The surface this binder covers on DsbA, a bacterial disulfide bond formation protein, is a largely nonpolar patch formed by helices and an adjoining loop. Polar and charged side chains border it, some on a second loop. The binder is a helical miniprotein of 72 residues.

Target sequence: MALGRTDAPVTIIKYASLTCPYCRKFHLETFPQLKREYIDTGKVRFIIREFPIGFQSGAATIALRCAPPEKYFELYAKFLEQQAKWVSQEVRHDPIFRIASQVGMTRAQFDACYQNQGMIEALKQIKDRGRTLGVIGTPNFFINNRLVKSVIGMKEIREMVDPLLTESARSTSAAN

Starting binder: MTPEQRRLLERYQRLYRSNPEFKRRYEAYVRIYALLYGMSAEELLNDFPKAIELFFARRDLIAEFFREFAGR

Predicted complex (target, then binder):
């Protein structure tokens, strides 16, 4: 799932697990400024790729992808913001449902998510692709083709992204 | 397979055939497992003994499921 213009000169991909505290840290402390300064301005296309680690993360990820597409980022944010209410070592569906219901998911819709084999296979392929590309944990980021295996802040984002923006502008001018 | 695992395999096969709630919950756990470990959910759903052995290896992580159906 993506934010920002499809033709943005720089792409940032976040491989994320909904139970990961560093995924939450990035969401709370870095993402709002990244969105304002880079995504909403057309400089960066931002993509979430699901990379669940652990059973409760897997269960929540199924619920997240099952939500209507227009609710995806809202529900993603609610899972990360409210981790203390639903994160556990074992699978506990009721706490996950209580978060999912905040974006209008009914119990019947929620229960049906876990029978949607086609959607769950697509999630498996996203995770398998991440593994093939060298993702070993969360958050891991791709900034264009560069893999970054740690949580990053605005300082690291500016240092890695701004040169690529300059490069893109120069290349576009030369191509004329 | 241990004698405990064999007893649970037989009990859970009976429940899978006879209890729609068990079937639904079991299939959900199989699909979550397949997602996490890059396995085929279809293959695991068609190989009940293999799926149960994998669940015994992760009993601490799926304990809520087993507790709900204990003694049935």
């Amino acid at each position: 799932m993506a934010l920002g213009r499809t033709d943005a000169p720089v792409t940032i991909i976040k491989y994320a697990s909904l139970t990961c505290p560093y995924c939450r840290k990035f969401h709370l402390e870095t993402f709002p400024q990244l969105k304002r300064e880079y995504i909403d301005t057309g400089k960066v296309r931002f993509i979430i790729r699901e990379f669940p680690i652990g059973f409760q993360s897997g269960a929540a990820t199924i619920a997240l992808r099952c939500a209507p597409p227009e609710k995806y980022f809202e529900l993603y944010a609610k899972f990360l913001e409210q981790q203390a209410k639903w994160v556990s070592q074992e699978v506990r569906h009721d706490p996950i449902f209580r978060i999912a219901s905040q974006v209008g998911m009914t119990r019947a819709q929620f229960d049906a998510c876990y029978q949607n084999q086609g959607m769950i296979e697509a999630l498996k392929q996203i995770k398998d692709r991440g593994r093939t590309l060298g993702v070993i944990g969360t958050p891991n980021f791709f900034i264009n083709n560069r893999l970054v295996k740690s949580v990053i802040g605005m300082k690291e984002i500016r240092e890695m992204v701004d040169p690529l923006l300059t490069e893109s502008a120069r290349s576009t001018s030369a191509a004329n | 397979m241990t004698p405990e695992q064999r007893r649970l395999l037989e009990r859970y096969q009976r429940l899978y055939r006879s209890n729609p709630e068990f079937k639904r919950r079991y299939e959900a756990y199989v699909r979550i497992y397949a997602l996490l470990y890059g396995m085929s959910a279809e293959e695991l759903l068609n190989d009940f003994p293999k799926a149960i052995e994998l669940f015994f290896a992760r009993r601490d992580l799926i304990a809520e499921f087993f507790r709900e159906f204990a003694g049935r």

Every effect here rests on a model's rating of a predicted interface, so structures and outcomes alike are computed, not measured.

At the start, the binder's second helix lays Ile32, Tyr33, Leu36 and Tyr37 around target Phe55, while its Leu35 and Arg31 reach the helix bearing target Ile120 and Leu123. From the binder's fourth helix, Leu61 and Arg67 engage the target's Gln89 to Val91 loop. Each candidate is built on the best design so far and compared with it.

Provided A28G is present, the binder's hold on the target is predicted to tighten. Ala28, in the binder's second helix, rests against target Tyr114, whereas glycine only grazes it. Removing the methyl group may let the helix settle differently: binder Tyr29 now reaches target His93 and binder Arg31 hydrogen-bonds to target Gln117, although binder Ile32 and Leu36 give up some contacts. The swap is carried forward.

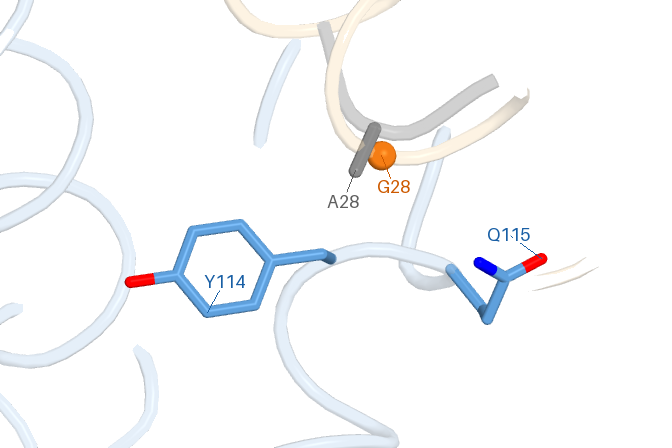
A28G beside target Tyr114 and Gln115, with the old side chain gray, the new one orange and target residues blue. These views use one predicted model apiece and draw its polar contacts as dashes; the description keeps to bonds found in a majority of the models.

The L61H variant seems, in the model, to bind less strongly than the best design so far. Binder Leu61 touches target Phe55 and Gln89 and shares a backbone hydrogen bond with target Val91. Histidine, flatter and more polar, keeps no lasting contact, which probably explains the loss. Leucine stays.

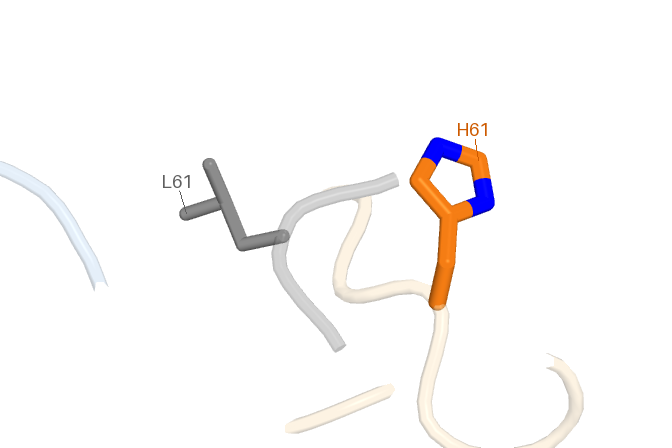
L61H, with the old binder laid onto the new pose.

For R67I, the computed verdict is strongly detrimental. Binder Arg67 forms a salt bridge with target Glu90, which uncharged isoleucine cannot do. Losing that bridge is a plausible cause, but the model cannot place this candidate reliably, so its contacts are unknown.

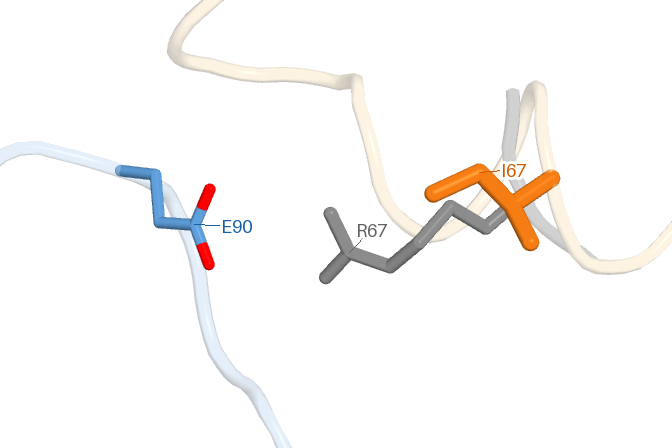
R67I near target Glu90, laid onto the earlier design's pose.

Introducing R24K, Y29T and G38Q is expected to lower binding sharply. Binder Lys24 preserves a backbone hydrogen bond with target Gln115, and Gln38, in a binder loop, adds contacts with target Lys124 and Asp128. However, the small Thr29 loses the tyrosine's packing against target Val91 and His93. That loss may outweigh the gains, though no swap is tested alone.

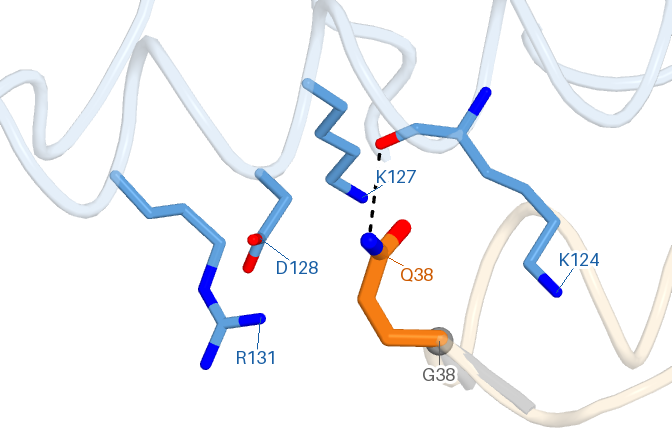
G38Q with target Lys124, Lys127, Asp128 and Arg131.

With Y29N, D60L and E64D present, the binder's modelled hold loosens greatly, and no dependable placement emerges. Asp60 and Glu64, in the binder's fourth helix, only skim the loop around target Glu90. The ring of binder Tyr29 is again removed, making it a suspect, though an unproven one.

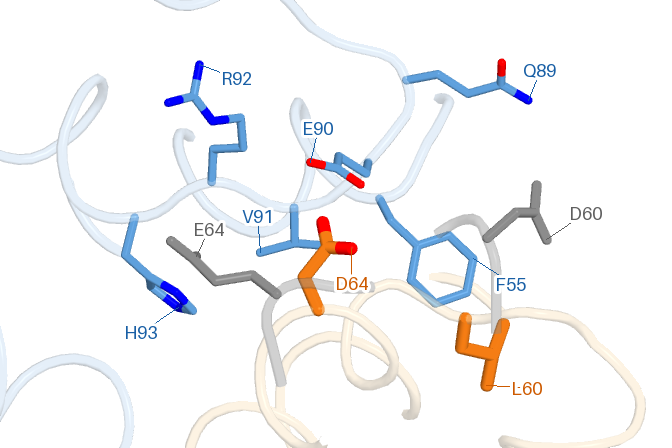
E64D and D60L near target Phe55 and Gln89 to His93, laid onto the earlier pose.

The candidate with E27A, L35V and L45P appears to bind far less strongly in the prediction, and its position is uncertain. Binder Leu35 nestles among target Pro52, Gly58, Ile62, Leu123 and Lys124, a pocket valine may be too short to fill. Binder Glu27 and Leu45 hardly meet the target, but proline could disrupt the third helix. These explanations cannot be separated.

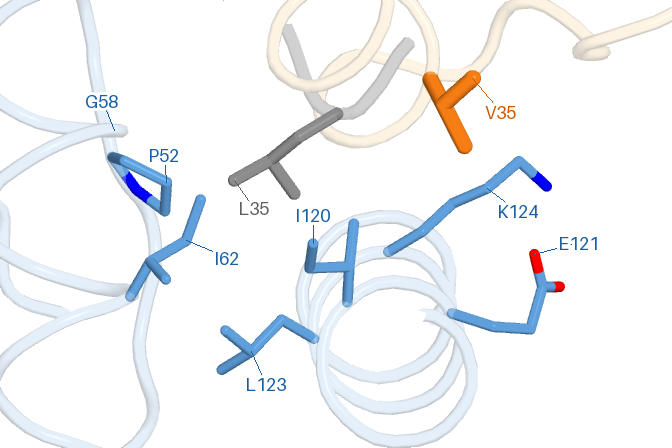
L35V among target Pro52, Gly58, Ile62, Leu123 and Lys124.

The computed verdict on A70P is that it is inconsequential. Neither residue makes a steady target contact from this loop near the binder's end, where proline is presumably easy to accommodate. Binder Ile62 loses its contact with target Val91 at little apparent cost. The swap is not kept.

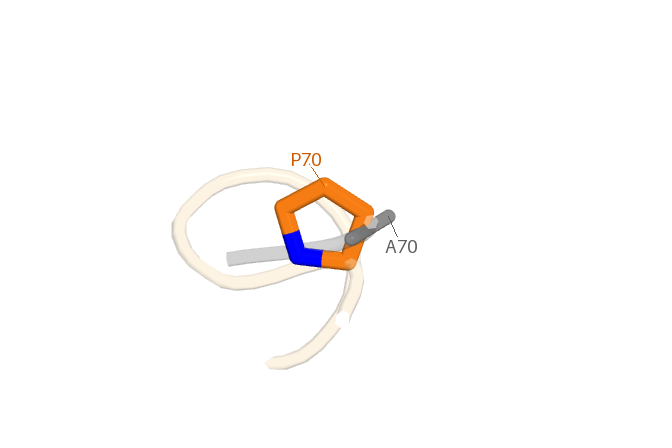
A70P, with no target residue close enough to draw.

Introducing Y33F, S40D and L61I lowers predicted binding substantially. Binder Phe33 still leans on target Phe55, and loop position 40 still just brushes target Lys124. Binder Ile61 touches target Gln89 and Glu90 but loses Phe55 and the backbone bond to Val91. The clearest contact change is thus at position 61, although all three swaps may contribute.

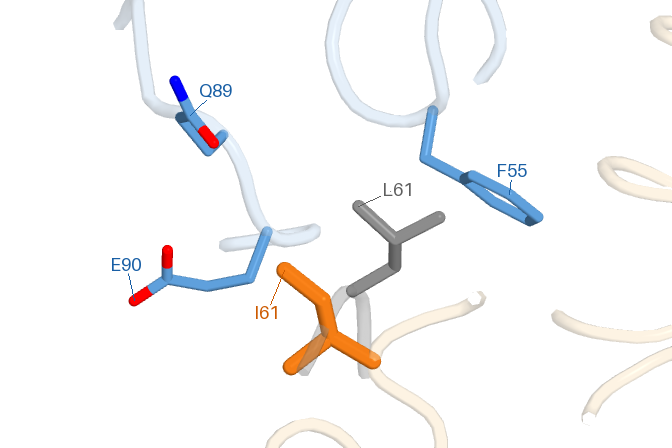
L61I with target Phe55, Gln89 and Glu90.

Once R31K, Y33R and I62V are present, the hold is predicted to loosen greatly, leaving no trustworthy arrangement. Binder Arg31 hydrogen-bonds to target Gln115, Gln117 and the Tyr114 backbone, a network lysine would struggle to reproduce. The other swaps put a charge beside target Phe55 and shorten a side chain touching target Val91. Any of them could matter.

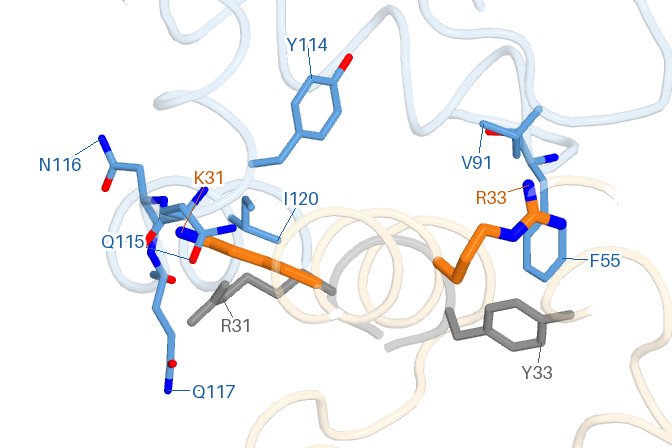
R31K and Y33R near target Phe55, Tyr114, Gln115 and Gln117, laid onto the earlier pose.

It seems from the model that the L35R variant binds much less strongly than the best design so far. Here the binder's pocket-filling leucine changes alone, and the complex can no longer be placed with confidence. The likely reason is that a long, charged side chain fits poorly among target Pro52, Ile62 and Leu123.

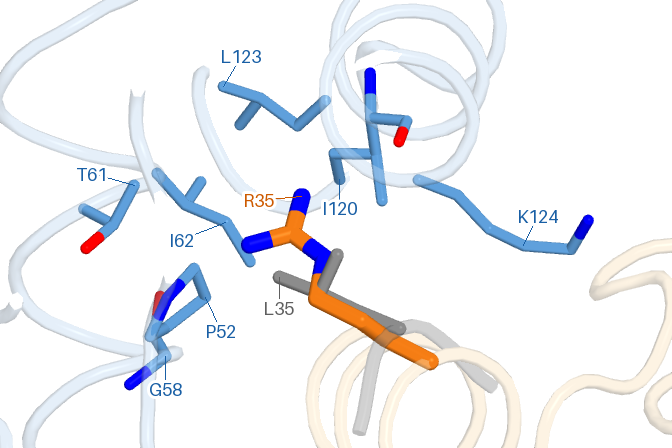
L35R among target Pro52, Gly58, Ile62 and Leu123, laid onto the earlier pose.

For L36D, L61Y and R67H together, the predicted verdict is severely detrimental. Aspartate brings charge to where binder Leu36 covers target Ile53, Gly54 and Phe55. Tyrosine adds bulk at binder position 61, and histidine is unlikely to preserve the bridge to target Glu90. With three swaps and no reliable structure, the cause stays open.

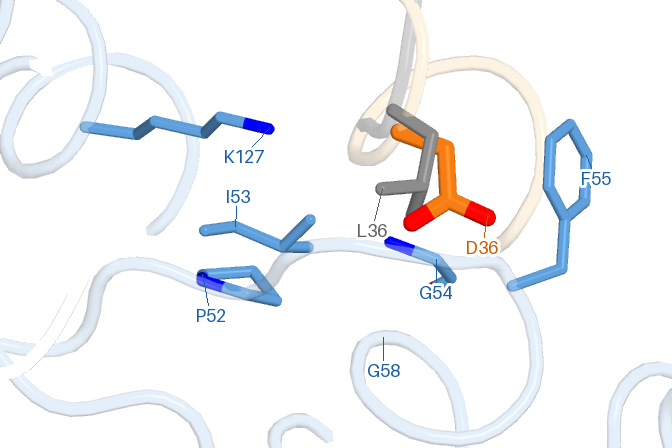
L36D near target Ile53, Gly54, Phe55 and Lys127, laid onto the earlier pose.

Introducing L61I alone is expected to lower binding. This time isoleucine keeps target Phe55 and the backbone bond to Val91, but it loses Gln89, and neighboring binder Ile62 slips off target Val91. Isoleucine is about as nonpolar as leucine but branches closer to the backbone, so shape appears to matter here. Leucine again stays.

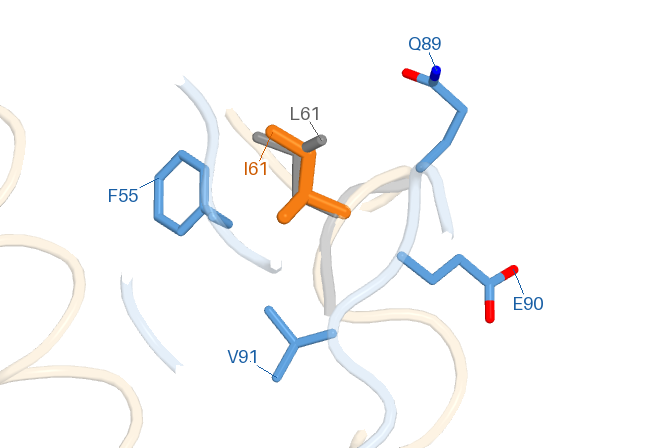
L61I with target Phe55, Gln89, Glu90 and Val91.

Provided R58S is present, the computed hold loosens dramatically. Arg58, in the binder's fourth helix, scarcely reaches target Gln89, yet with serine the model finds no convincing fit. The contacts do not explain this result; the arginine might support the binder's own structure.

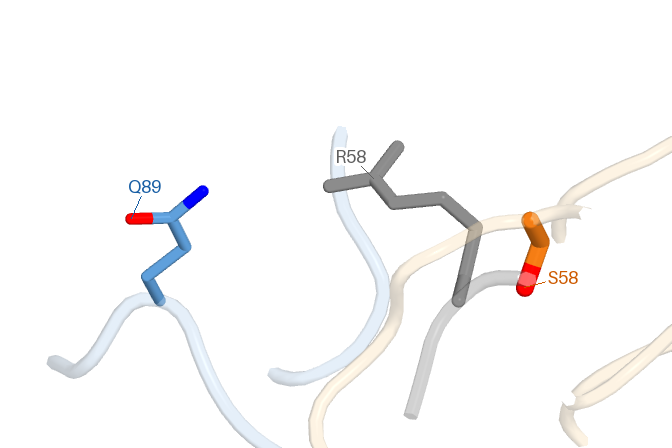
R58S near target Gln89, laid onto the earlier pose.

The R67K variant appears, by prediction, to bind less strongly than the best design so far. Lysine retains the positive charge but fails to maintain the salt bridge to target Glu90. Taken with R67I, this suggests that the site favors arginine's reach and broad hydrogen-bonding tip as well as its charge.

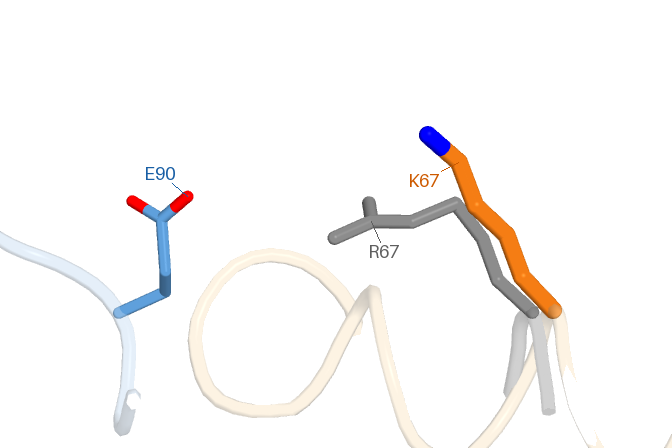
R67K with target Glu90.

With Y33F, A63M and R67Y, the modelled verdict is heavily detrimental, and the binder's placement is unresolved. Binder position 33 remains aromatic, and position 63 grows where alanine only grazes target Glu90. Removing binder Arg67 is the likeliest cause, since both single swaps there also do harm.

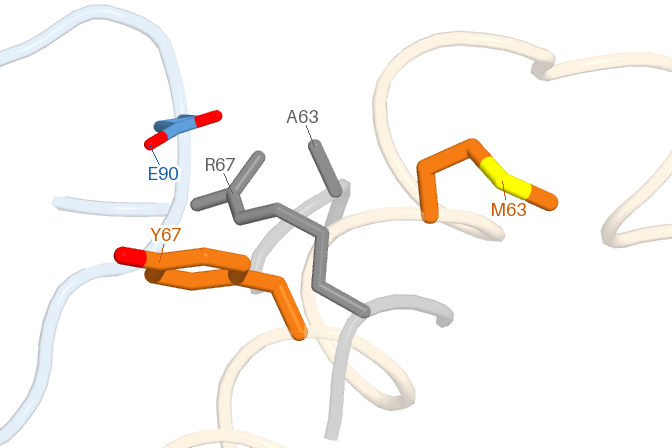
R67Y and A63M near target Glu90, laid onto the earlier pose.

Introducing R24Q is predicted to raise binding. Arg24, in the binder's second helix, pairs with target Asp111 in the starting design, but in the best design so far it makes only a backbone hydrogen bond with target Gln115. Glutamine keeps that bond and also lies against Gln115. The closer fit may explain the gain, despite binder Arg25 approaching the like-charged target Arg107. R24Q joins A28G.

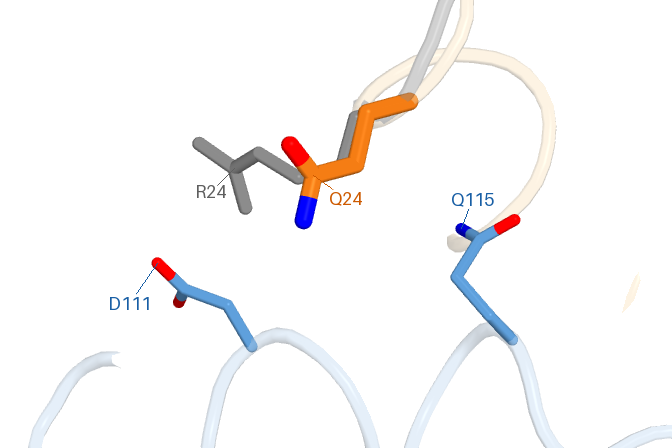
R24Q with target Asp111 and Gln115.

Provided Y33F, L36E and E42Q are present, the hold is expected to tighten. Binder Phe33 keeps its contact with target Phe55. Binder Glu36 gives up target Ile53 but still lies against Gly54 and Phe55, adding a hydrogen bond to the Gly54 backbone and a salt bridge to target Lys127. In the binder's third helix, Gln42 hydrogen-bonds to target Gln117, which the former glutamate hardly reaches.

Glutamate at position 36 is one carbon longer than the aspartate tried earlier, which may let it combine packing with polar bonds. Neither is tested alone, however, so credit belongs to the trio, and all three swaps are kept.

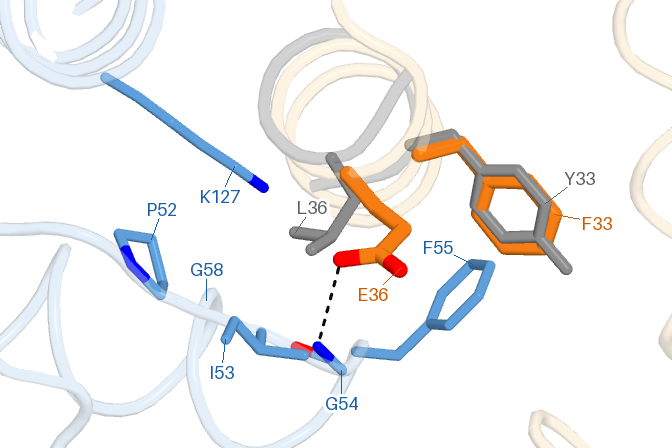
L36E and Y33F with target Gly54, Phe55 and Lys127.

The best design overall carries R24Q, A28G, Y33F, L36E and E42Q, and is predicted to bind far better than the start.

Final binder: MTPEQRRLLERYQRLYRSNPEFKQRYEGYVRIFALEYGMSAQELLNDFPKAIELFFARRDLIAEFFREFAGR

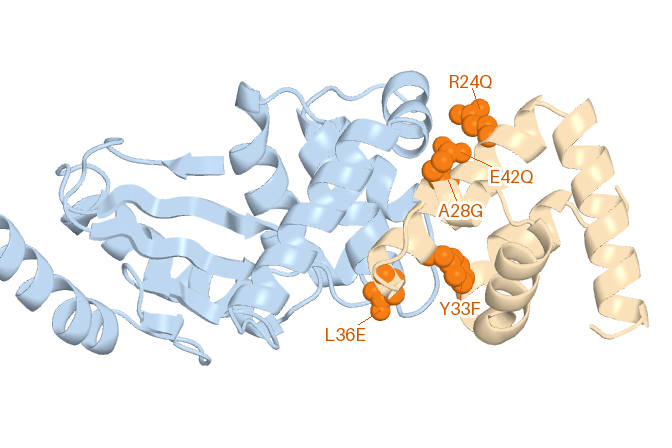
The final complex, with the target pale blue, the binder pale orange and side chains that differ from the start as orange spheres.

Against this target, the predictions favor a nonpolar center: binder Leu35 in the pocket by target Leu123, and binder Ile32 with aromatic rings at 33 and 37 around target Phe55. Along the target's Gln89 to His93 loop, they favor leucine at binder position 61 and probably tyrosine at 29. They also favor arginine at 58 and 67, although neither shows a steady target contact in the final complex.

Around that center, the preferred binder has glycine at 28, glutamine at 24, and Arg31 bonding to target Gln115 and Gln117. Its Glu36 and Gln42 are supported as a set with Phe33. The predictions argue against positive charge at 35, histidine or isoleucine at 61, and assuming that a similar side chain, such as lysine at 67, will do the same job.